Client: My target is Immunity protein 50 of a bacterial polymorphic toxin system, with this sequence: MDGIIECYWFENEHIGLPRTLFHRIRIPFESFDSGLDYVSQPECTELVVEWINLGLDDPAALDGIEIVMGRTPDVEASIYVGAAHNWYQIEKLTLTRIGTRYEVKCTGKVEFSREGVANDELFAFETMVEYRGAV

My starting minibinder, 89 residues long, is: NVFFDLLEALEELYERFEELLKELKEEKEKGNPEKVEEIIEELLEVFEEFKEVKKSQPEIEDPEELEEFREKAYIYDWQMKFNLKFILR

Folding the sequences together gives this model.
């Protein structure tokens, strides 16, 4: 169950954001029972790493890219559980090209408690993603 | 109809959130920091109310109506959180 990497252009006059190229990583997760009585069970969700601004000339040149806390302050990662986007505070995420796909290695913490969903949880993973180009 | 009431509540909260974003831009351009701070507090309050409305999803019995509500809630939650992150950074 591979994830994807895609890119998109976004602009928002209300917050003064000029037309900017962003990448997004979407990683599907196996369904699970969250125990929450206000959502359907099992929950089927994904982790989304949004608003990745890499300043690349070639949007497909993703080998060796690192997303590190403190260097990429606008990156927003979250997992949708309990009808809320729960922040995933990335400590480090790396991309390594393997053939036509990329291996993602990531460490961080899910801030479930901010949404009242659960206790915060350290979460690390390794998986494969495919670059799908522009959306 | 529970679905219509809940969807209307979501839509009204999102519309209010967008109105507050417009007011925020205007007061920032005017250089009114006290008013800017008040608007930010209102944005946070709207988002908190939005979270509570989403918890009424089980009252929607029709699967198609529930799916429509869930899609709107997902998108609006993301948009509100994104804007708040940008504003509060």
């Amino acid at each position: 169950m591979d994830g994807i990497i895609e890119c998109y252009w976004f602009e928002n006059e209300h917050i003064g954001l000029p037309r900017t190229l962003f990448h997004r990583i979407r990683i599907p997760f196996e369904s699970f029972d969250s125990g929450l009585d206000y959502v359907s069970q099992p929950e089927c969700t994904e982790l989304v790493v949004e608003w990745i601004n890499l300043g690349l000339d070639d949007p497909a040149a993703l080998d060796g890219i690192e997303i590190v806390m403190g260097r990429t302050p606008d990156v927003e990662a979250s997992i949708y559980v309990g009808a809320a986007h729960n922040w995933y505070q990335i400590e480090k995420l790396t991309l390594t090209r393997i053939g036509t796909r990329y291996e993602v290695k990531c460490t961080g913490k899910v801030e479930f408690s901010r949404e009242g969903v659960a206790n915060d949880e350290l979460f690390a993973f390794e998986t494969m993603v495919e670059y799908r180009g522009a959306v | 109809n529970v679905f219509f009431d809940l969807l209307e509540a979501l839509e009204e909260l999102y519309e209010r959130f967008e109105e507050l974003l417009k007011e925020l831009k205007e007061e920032k351009e005017k250089g009114n920091p006290e008013k800017v701070e008040e608007i930010i507090e209102e944005l946070l309050e709207v988002f908190e109310e939005f979270k509570e409305v989403k918890k009424s999803q089980p009252e929607i019995e029709d699967p198609e109506e529930l799916e429509e509500f869930r899609e709107k809630a997902y998108i609006y939650d993301w948009q509100m959180k994104f804007n708040l992150k940008f504003i509060l950074r």

Where does it sit?

Consultant: Mainly with its third helix against target strands bearing E50, E76, Y80, H85 and W87. Other contacts reach the target's helical E115 and its loops around H14, Y38 and A83. All structures and effects here are computed predictions, judged at the interface, rather than measurements.

Client: Does the K81L variant lose affinity for the target?

Consultant: Yes, it is predicted to. K81, in the binder's third helix, hydrogen-bonds to the target's H85 backbone, lies against H85 and W87, and forms a salt bridge with E115. Leucine can make neither polar link, which may explain why the variant finds no reliable placement.

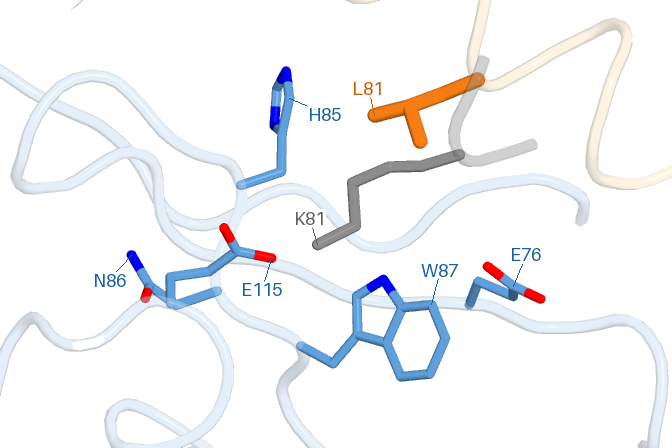
K81L near target H85, W87 and E115, with the old side chain gray, the new one orange and target residues blue. Here and below, any dashes link polar atoms that lie close in one sampled model; the text goes by what most predictions agree on, which may be fewer bonds.

Client: What's your verdict on Y74V+K85R: a help, a hindrance, or neither?

Consultant: A predicted hindrance. In the same helix, Y74 rests against target Y80 and H85, while K85 meets target E76. Valine offers much less surface than tyrosine, but the variant's position is too uncertain to interpret, and either change could be responsible.

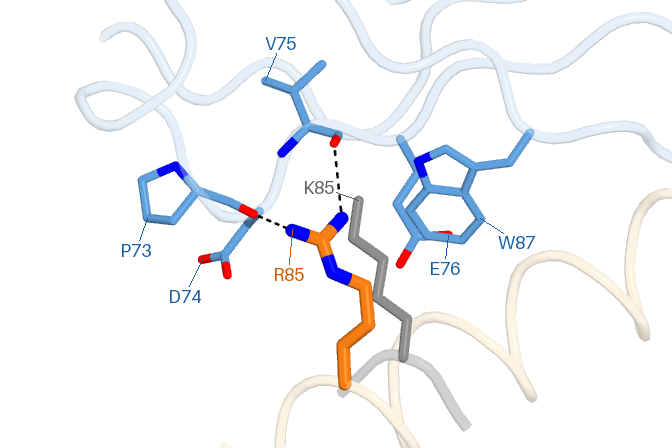
K85R beside target D74, E76 and W87.

Client: Is K54A+Q79I worth pursuing for binding?

Consultant: Yes, it is predicted to bind far better. K54, in the second helix, lay against target A83 and hydrogen-bonded to its backbone; alanine only grazes it. Position 79, in the third helix, makes no consistent target contact either way. Elsewhere, binder K25 and Y74 gain hydrogen bonds to target H14 and E46, respectively, and binder Q57 meets target V39. Perhaps less bulk lets the binder settle better, though neither change is isolated. Both enter the parent sequence, our best so far.

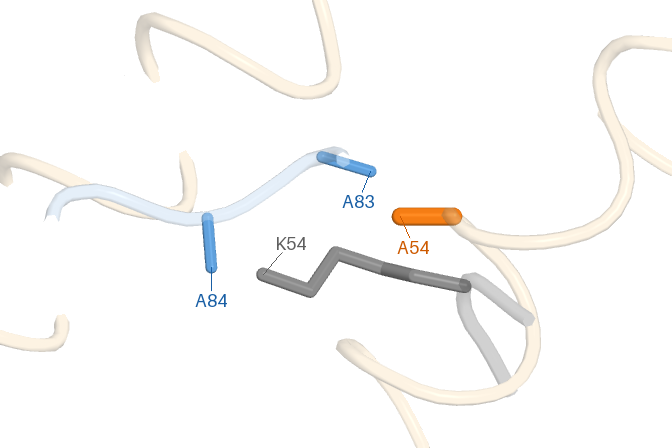
K54A beside target A83 and A84.

Client: What's the likely effect of K85R alone?

Consultant: Likely a large loss in predicted binding. In the new parent, K85 touches target E76 and W87 and forms a salt bridge with E76. Arginine does the same, so the contacts don't explain the drop. Keeping the charge is apparently not enough.

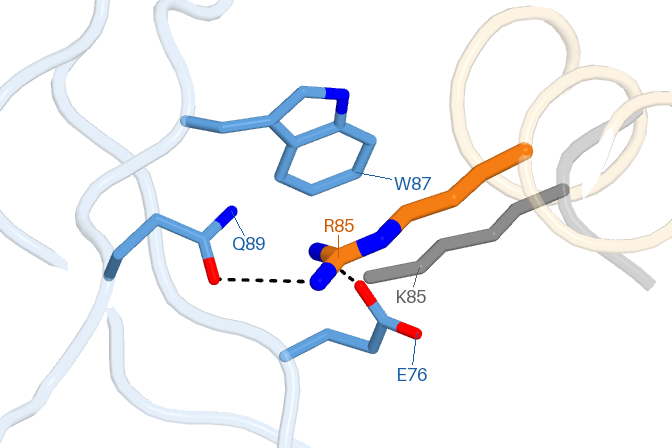
K85R among target E76, W87 and Q89.

Client: Does Y74Q+W78R lose affinity?

Consultant: Yes, heavily, in the prediction. W78, in the third helix, spreads across target V48, E50, E76, A77, S78, H85 and W87, hydrogen-bonding to E50. Arginine forms a salt bridge with E50 but covers much less and brings its positive charge near target R24. Glutamine at 74 loses the hydrogen bond to target E46 and the packing against E46 and H85. The new charge pair seems a poor trade for two aromatic rings.

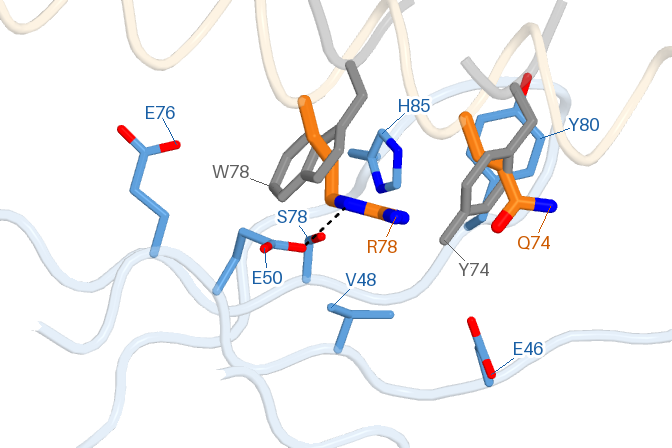
Y74Q+W78R with target E46, E50, Y80 and H85.

Client: Would A54K+P58K help, hinder, or do neither?

Consultant: It would hinder greatly, by prediction. Lysine at 54 restores the hydrogen bond to the target's A83 backbone. In the following binder loop, replacing the rigid proline keeps contact with target Y38 but loses V39. Binder K25 also leaves target H14, and binder K51 loses its salt bridge to target E115. Regaining one hydrogen bond doesn't ensure a better interface.

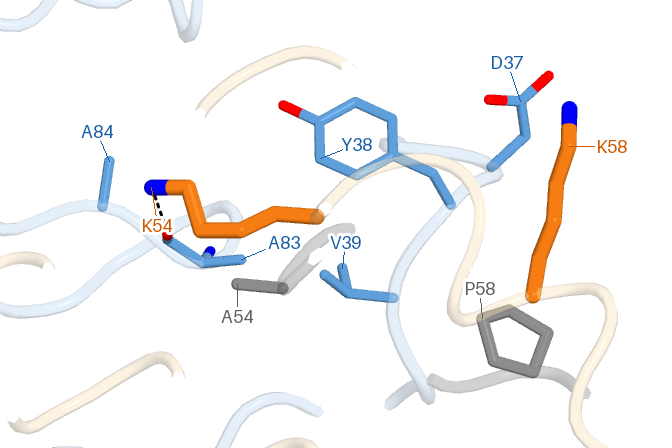
A54K+P58K near target Y38, V39 and A83.

Client: Is the Q57E variant worth pursuing?

Consultant: Yes, predicted binding improves. Glutamine in this binder loop simply rested on target V39. Glutamate keeps that contact, adds S40 and hydrogen-bonds to the S40 backbone, while its own backbone bonds to that of target Y38. A carboxylate is a good hydrogen-bond acceptor and plausibly fastens the loops together. Q57E joins the parent sequence.

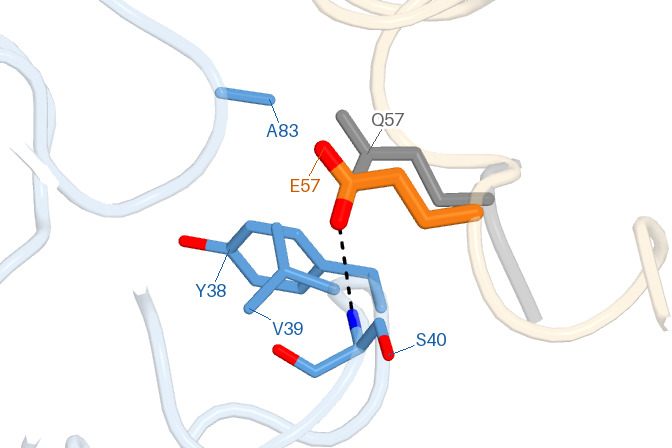
Q57E alongside target Y38, V39 and S40.

Client: What should I expect from K85H+R89Y?

Consultant: A large loss in binding is expected. Histidine, shorter than lysine and mostly neutral, gives up the salt bridge to target E76 and only brushes E76 and W87. The binder's terminal R89 had just a faint contact with target D74, and tyrosine has no lasting one. I suspect position 85 matters more, since it had more to lose.

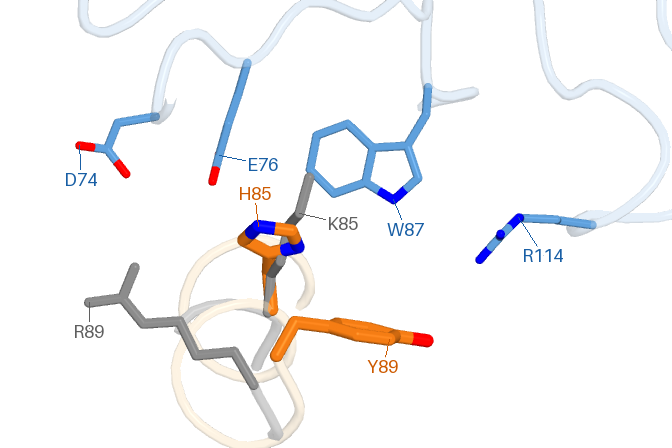
K85H+R89Y with target D74, E76 and W87.

Client: Does L66Y+W78N lose affinity?

Consultant: Yes, the predicted loss is large, and the binder adopts a different pose. Asparagine touches target E50 and W51, hydrogen-bonding to W51, but cannot cover tryptophan's broad patch. L66, earlier in the third helix, only skimmed target S40, and tyrosine finds no stable partner. Losing the large ring probably unseats the helix.

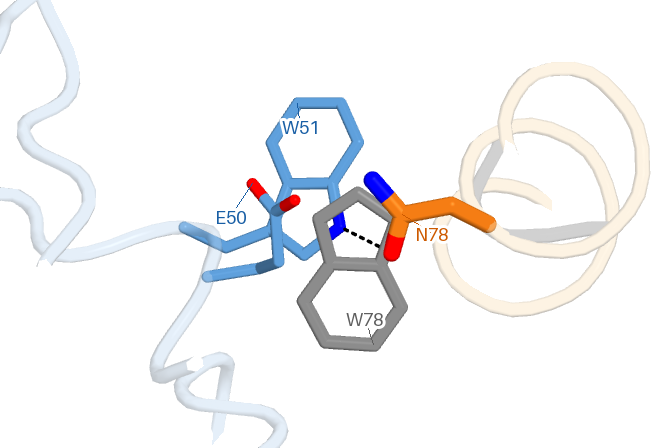
W78N near target E50 and W51, with the old binder laid onto the new pose.

Client: What's your verdict on K55Q+Y74A?

Consultant: A major hindrance to predicted binding. Loop position 55 touches target Y38 with either side chain. Alanine at 74 keeps its contact with target Y80 and its backbone bond to H85, but loses E46 and the packing on H85. Binder W78 also loses its hydrogen bond to target E50, suggesting that the tyrosine may help seat its neighbor.

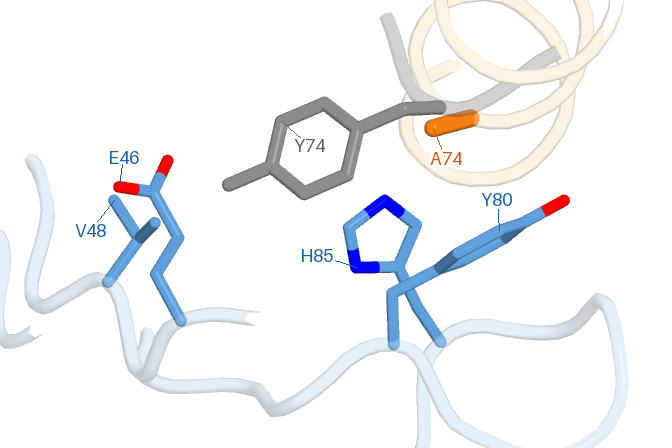
Y74A with target E46, V48, Y80 and H85.

Client: Is K81R worth pursuing?

Consultant: Not for binding; the prediction is essentially unchanged. Arginine preserves the hydrogen bond to the target's H85 backbone, the packing against H85 and W87, and the salt bridge with E115, which it now also leans on. Either long, positive side chain seems to suit. The parent sequence keeps lysine.

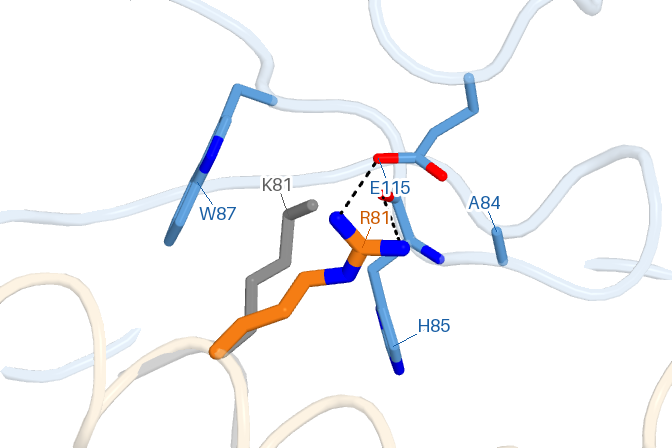
K81R among target H85, W87 and E115.

Client: What's the likely effect of L66V+F82W?

Consultant: It is predicted to bind much more weakly. Valine at 66 grazes target S40, as leucine did. F82, in the third helix, nestles against target E50, W51 and E76, whereas tryptophan retains only W51. Binder W78 loses its hydrogen bond to target E50 too. The bigger ring may fit poorly, though the valine could contribute.

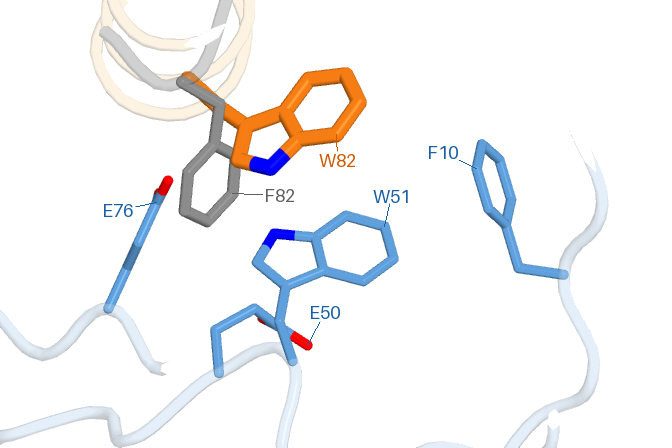
F82W near target F10, E50, W51 and E76.

Client: Does the W78G variant lose affinity?

Consultant: Yes, a great deal, as modelled. Glycine leaves only glancing contacts with target W51, E76 and H85, and it tends to destabilize helices. Binder L21 and K22 gain contact with target H14, but binder R70 loses its hydrogen bond to the target's C44 backbone. This single change shows how much the predicted interface depends on the tryptophan.

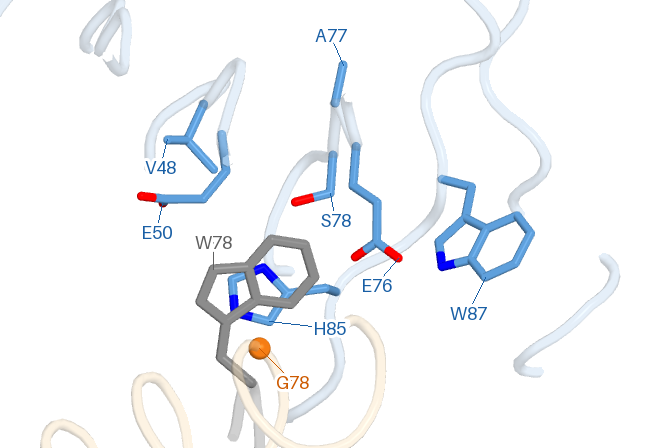
W78G with target V48, E50, E76, H85 and W87.

Client: Is A54I+F86V a help, a hindrance, or neither?

Consultant: A large predicted hindrance. Isoleucine makes fuller contact with target A83, and valine, late in the third helix, still reaches target I15 as phenylalanine did. Yet the binder shifts, and its E57 loses the backbone bond to target Y38 and the packing against S40. That fits a preference for little bulk at 54, although F86V clouds the inference.

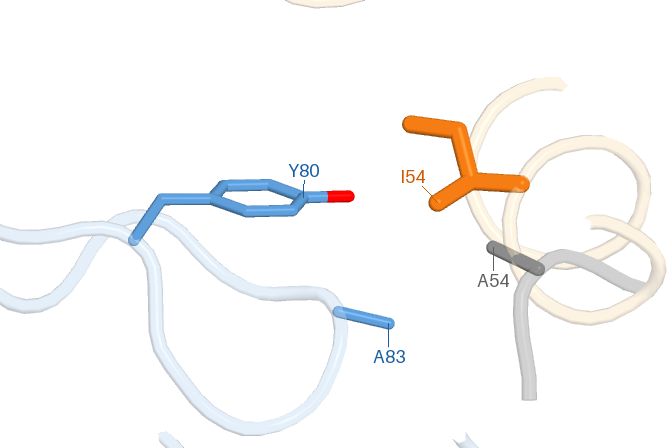
A54I beside target Y80 and A83.

Client: Is K51T+E57V worth pursuing?

Consultant: No, it is predicted to bind far worse, with no dependable pose. K51, in the second helix, forms a salt bridge with target E115, and E57's side chain bonds to the target's S40 backbone. Threonine lacks the charge and valine cannot accept that bond, so two polar anchors are presumably lost together.

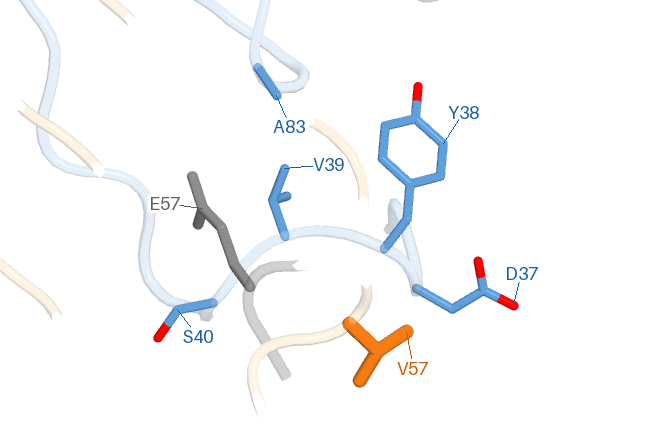
E57V near target Y38, V39 and S40, with the variant laid onto the earlier design's pose.

Client: What's the likely effect of E57S+R70E?

Consultant: Likely a steep loss in modelled binding, and the placement is again uncertain. Serine is probably too short to copy E57's grip on target S40. R70, in the third helix, hydrogen-bonds to the target's C44 backbone; glutamate cannot donate that bond and adds negative charge to face an acidic target.

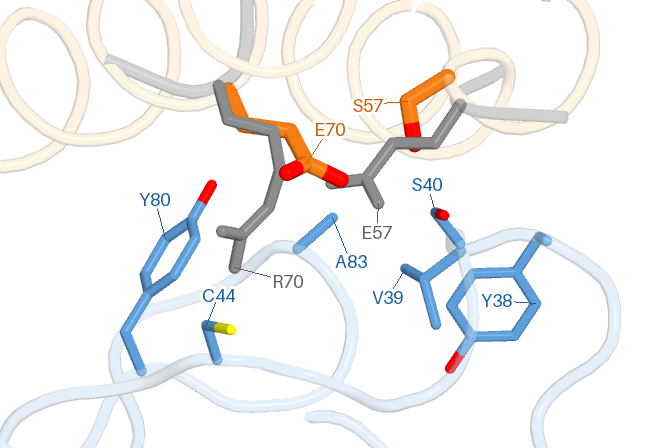
E57S+R70E with target Y38, S40 and C44, the variant laid onto the earlier design's pose.

Client: Does R70A+Y74F lose affinity?

Consultant: Yes, the computed loss is large. Alanine gives up the bond to the target's C44 backbone. Phenylalanine still lies against target Y80 and H85 but, lacking the hydroxyl, loses E46. With the ring retained, the result suggests that at least one of these hydrogen bonds matters.

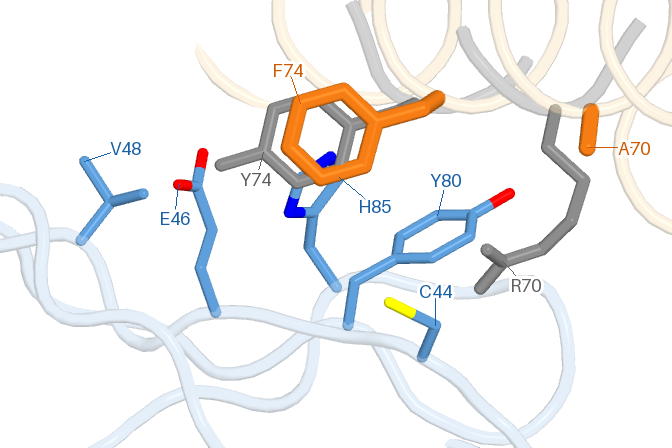
R70A+Y74F with target C44, E46, Y80 and H85.

Client: How would you judge W78R+K81Q?

Consultant: A severe hindrance, in the model. Arginine trades tryptophan's wide footprint for a salt bridge with target E76. Glutamine also touches E76, abandoning lysine's links to target H85, W87 and E115. Neither position now holds target H85 or W87, which probably costs more than the new charge pair returns.

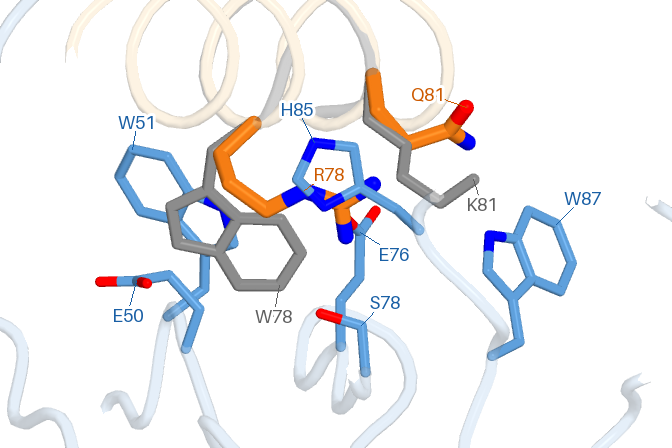
W78R+K81Q with target E50, E76, H85 and W87, the old binder laid onto the new pose.

Client: Is K55M+W78I worth pursuing?

Consultant: No, predicted binding is far worse. Methionine keeps lysine's contact with target Y38, but isoleucine at 78 reaches only target E50 and H85 and makes no hydrogen bond. The binder shifts, and its R70 lets go of target C44. Hydrophobicity alone seems unable to replace tryptophan's flat ring and hydrogen-bond donor.

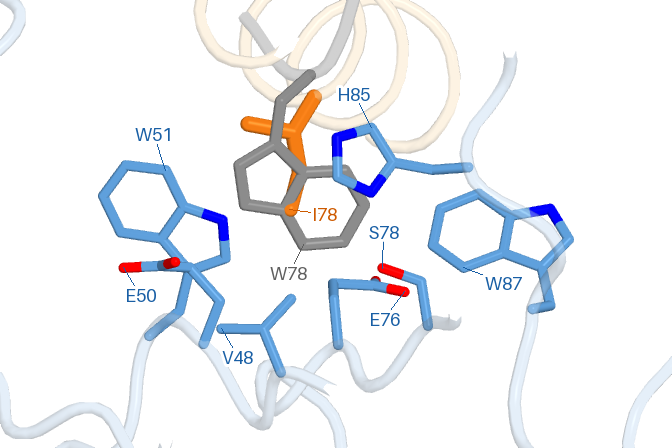
W78I with target V48, E50, H85 and W87.

Client: Which design comes out best overall?

Consultant: The one carrying K54A+Q57E+Q79I. It has a confidently modelled interface and is predicted to bind far better than the start. Its sequence is: NVFFDLLEALEELYERFEELLKELKEEKEKGNPEKVEEIIEELLEVFEEFKEVAKSEPEIEDPEELEEFREKAYIYDWIMKFNLKFILR

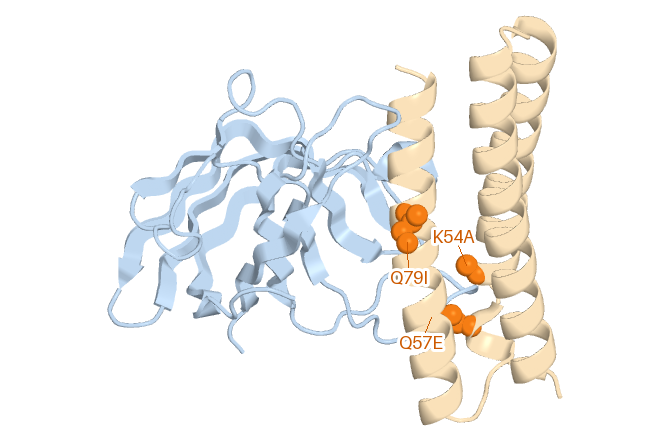
The final complex, with the target pale blue, the binder pale orange and the side chains that differ from the start as orange spheres.

Client: So what does this target want from a binder?

Consultant: The predictions favor a helix with aromatic rings against the target's strands, flanked by polar anchors. Single changes support tryptophan at binder position 78, spanning target E50 to W87; lysine or arginine at 81, linking target H85 and E115; lysine at 85, paired with target E76; and glutamate at 57, holding the target's Y38 to S40 loop.

Paired changes give less certain support to binder Y74 against target E46, Y80 and H85, F82 against target W51, R70 at the target's C44 backbone, K51 by target E115, and a small residue at 54 beside target A83. The part played by I79 remains unresolved.

The predictions argue against replacing W78, trimming Y74, removing the positive charge at 81, or adding bulk at 54 or 82. Even a conservative swap needs checking: arginine is tolerated at binder position 81 but sharply lowers predicted binding at 85.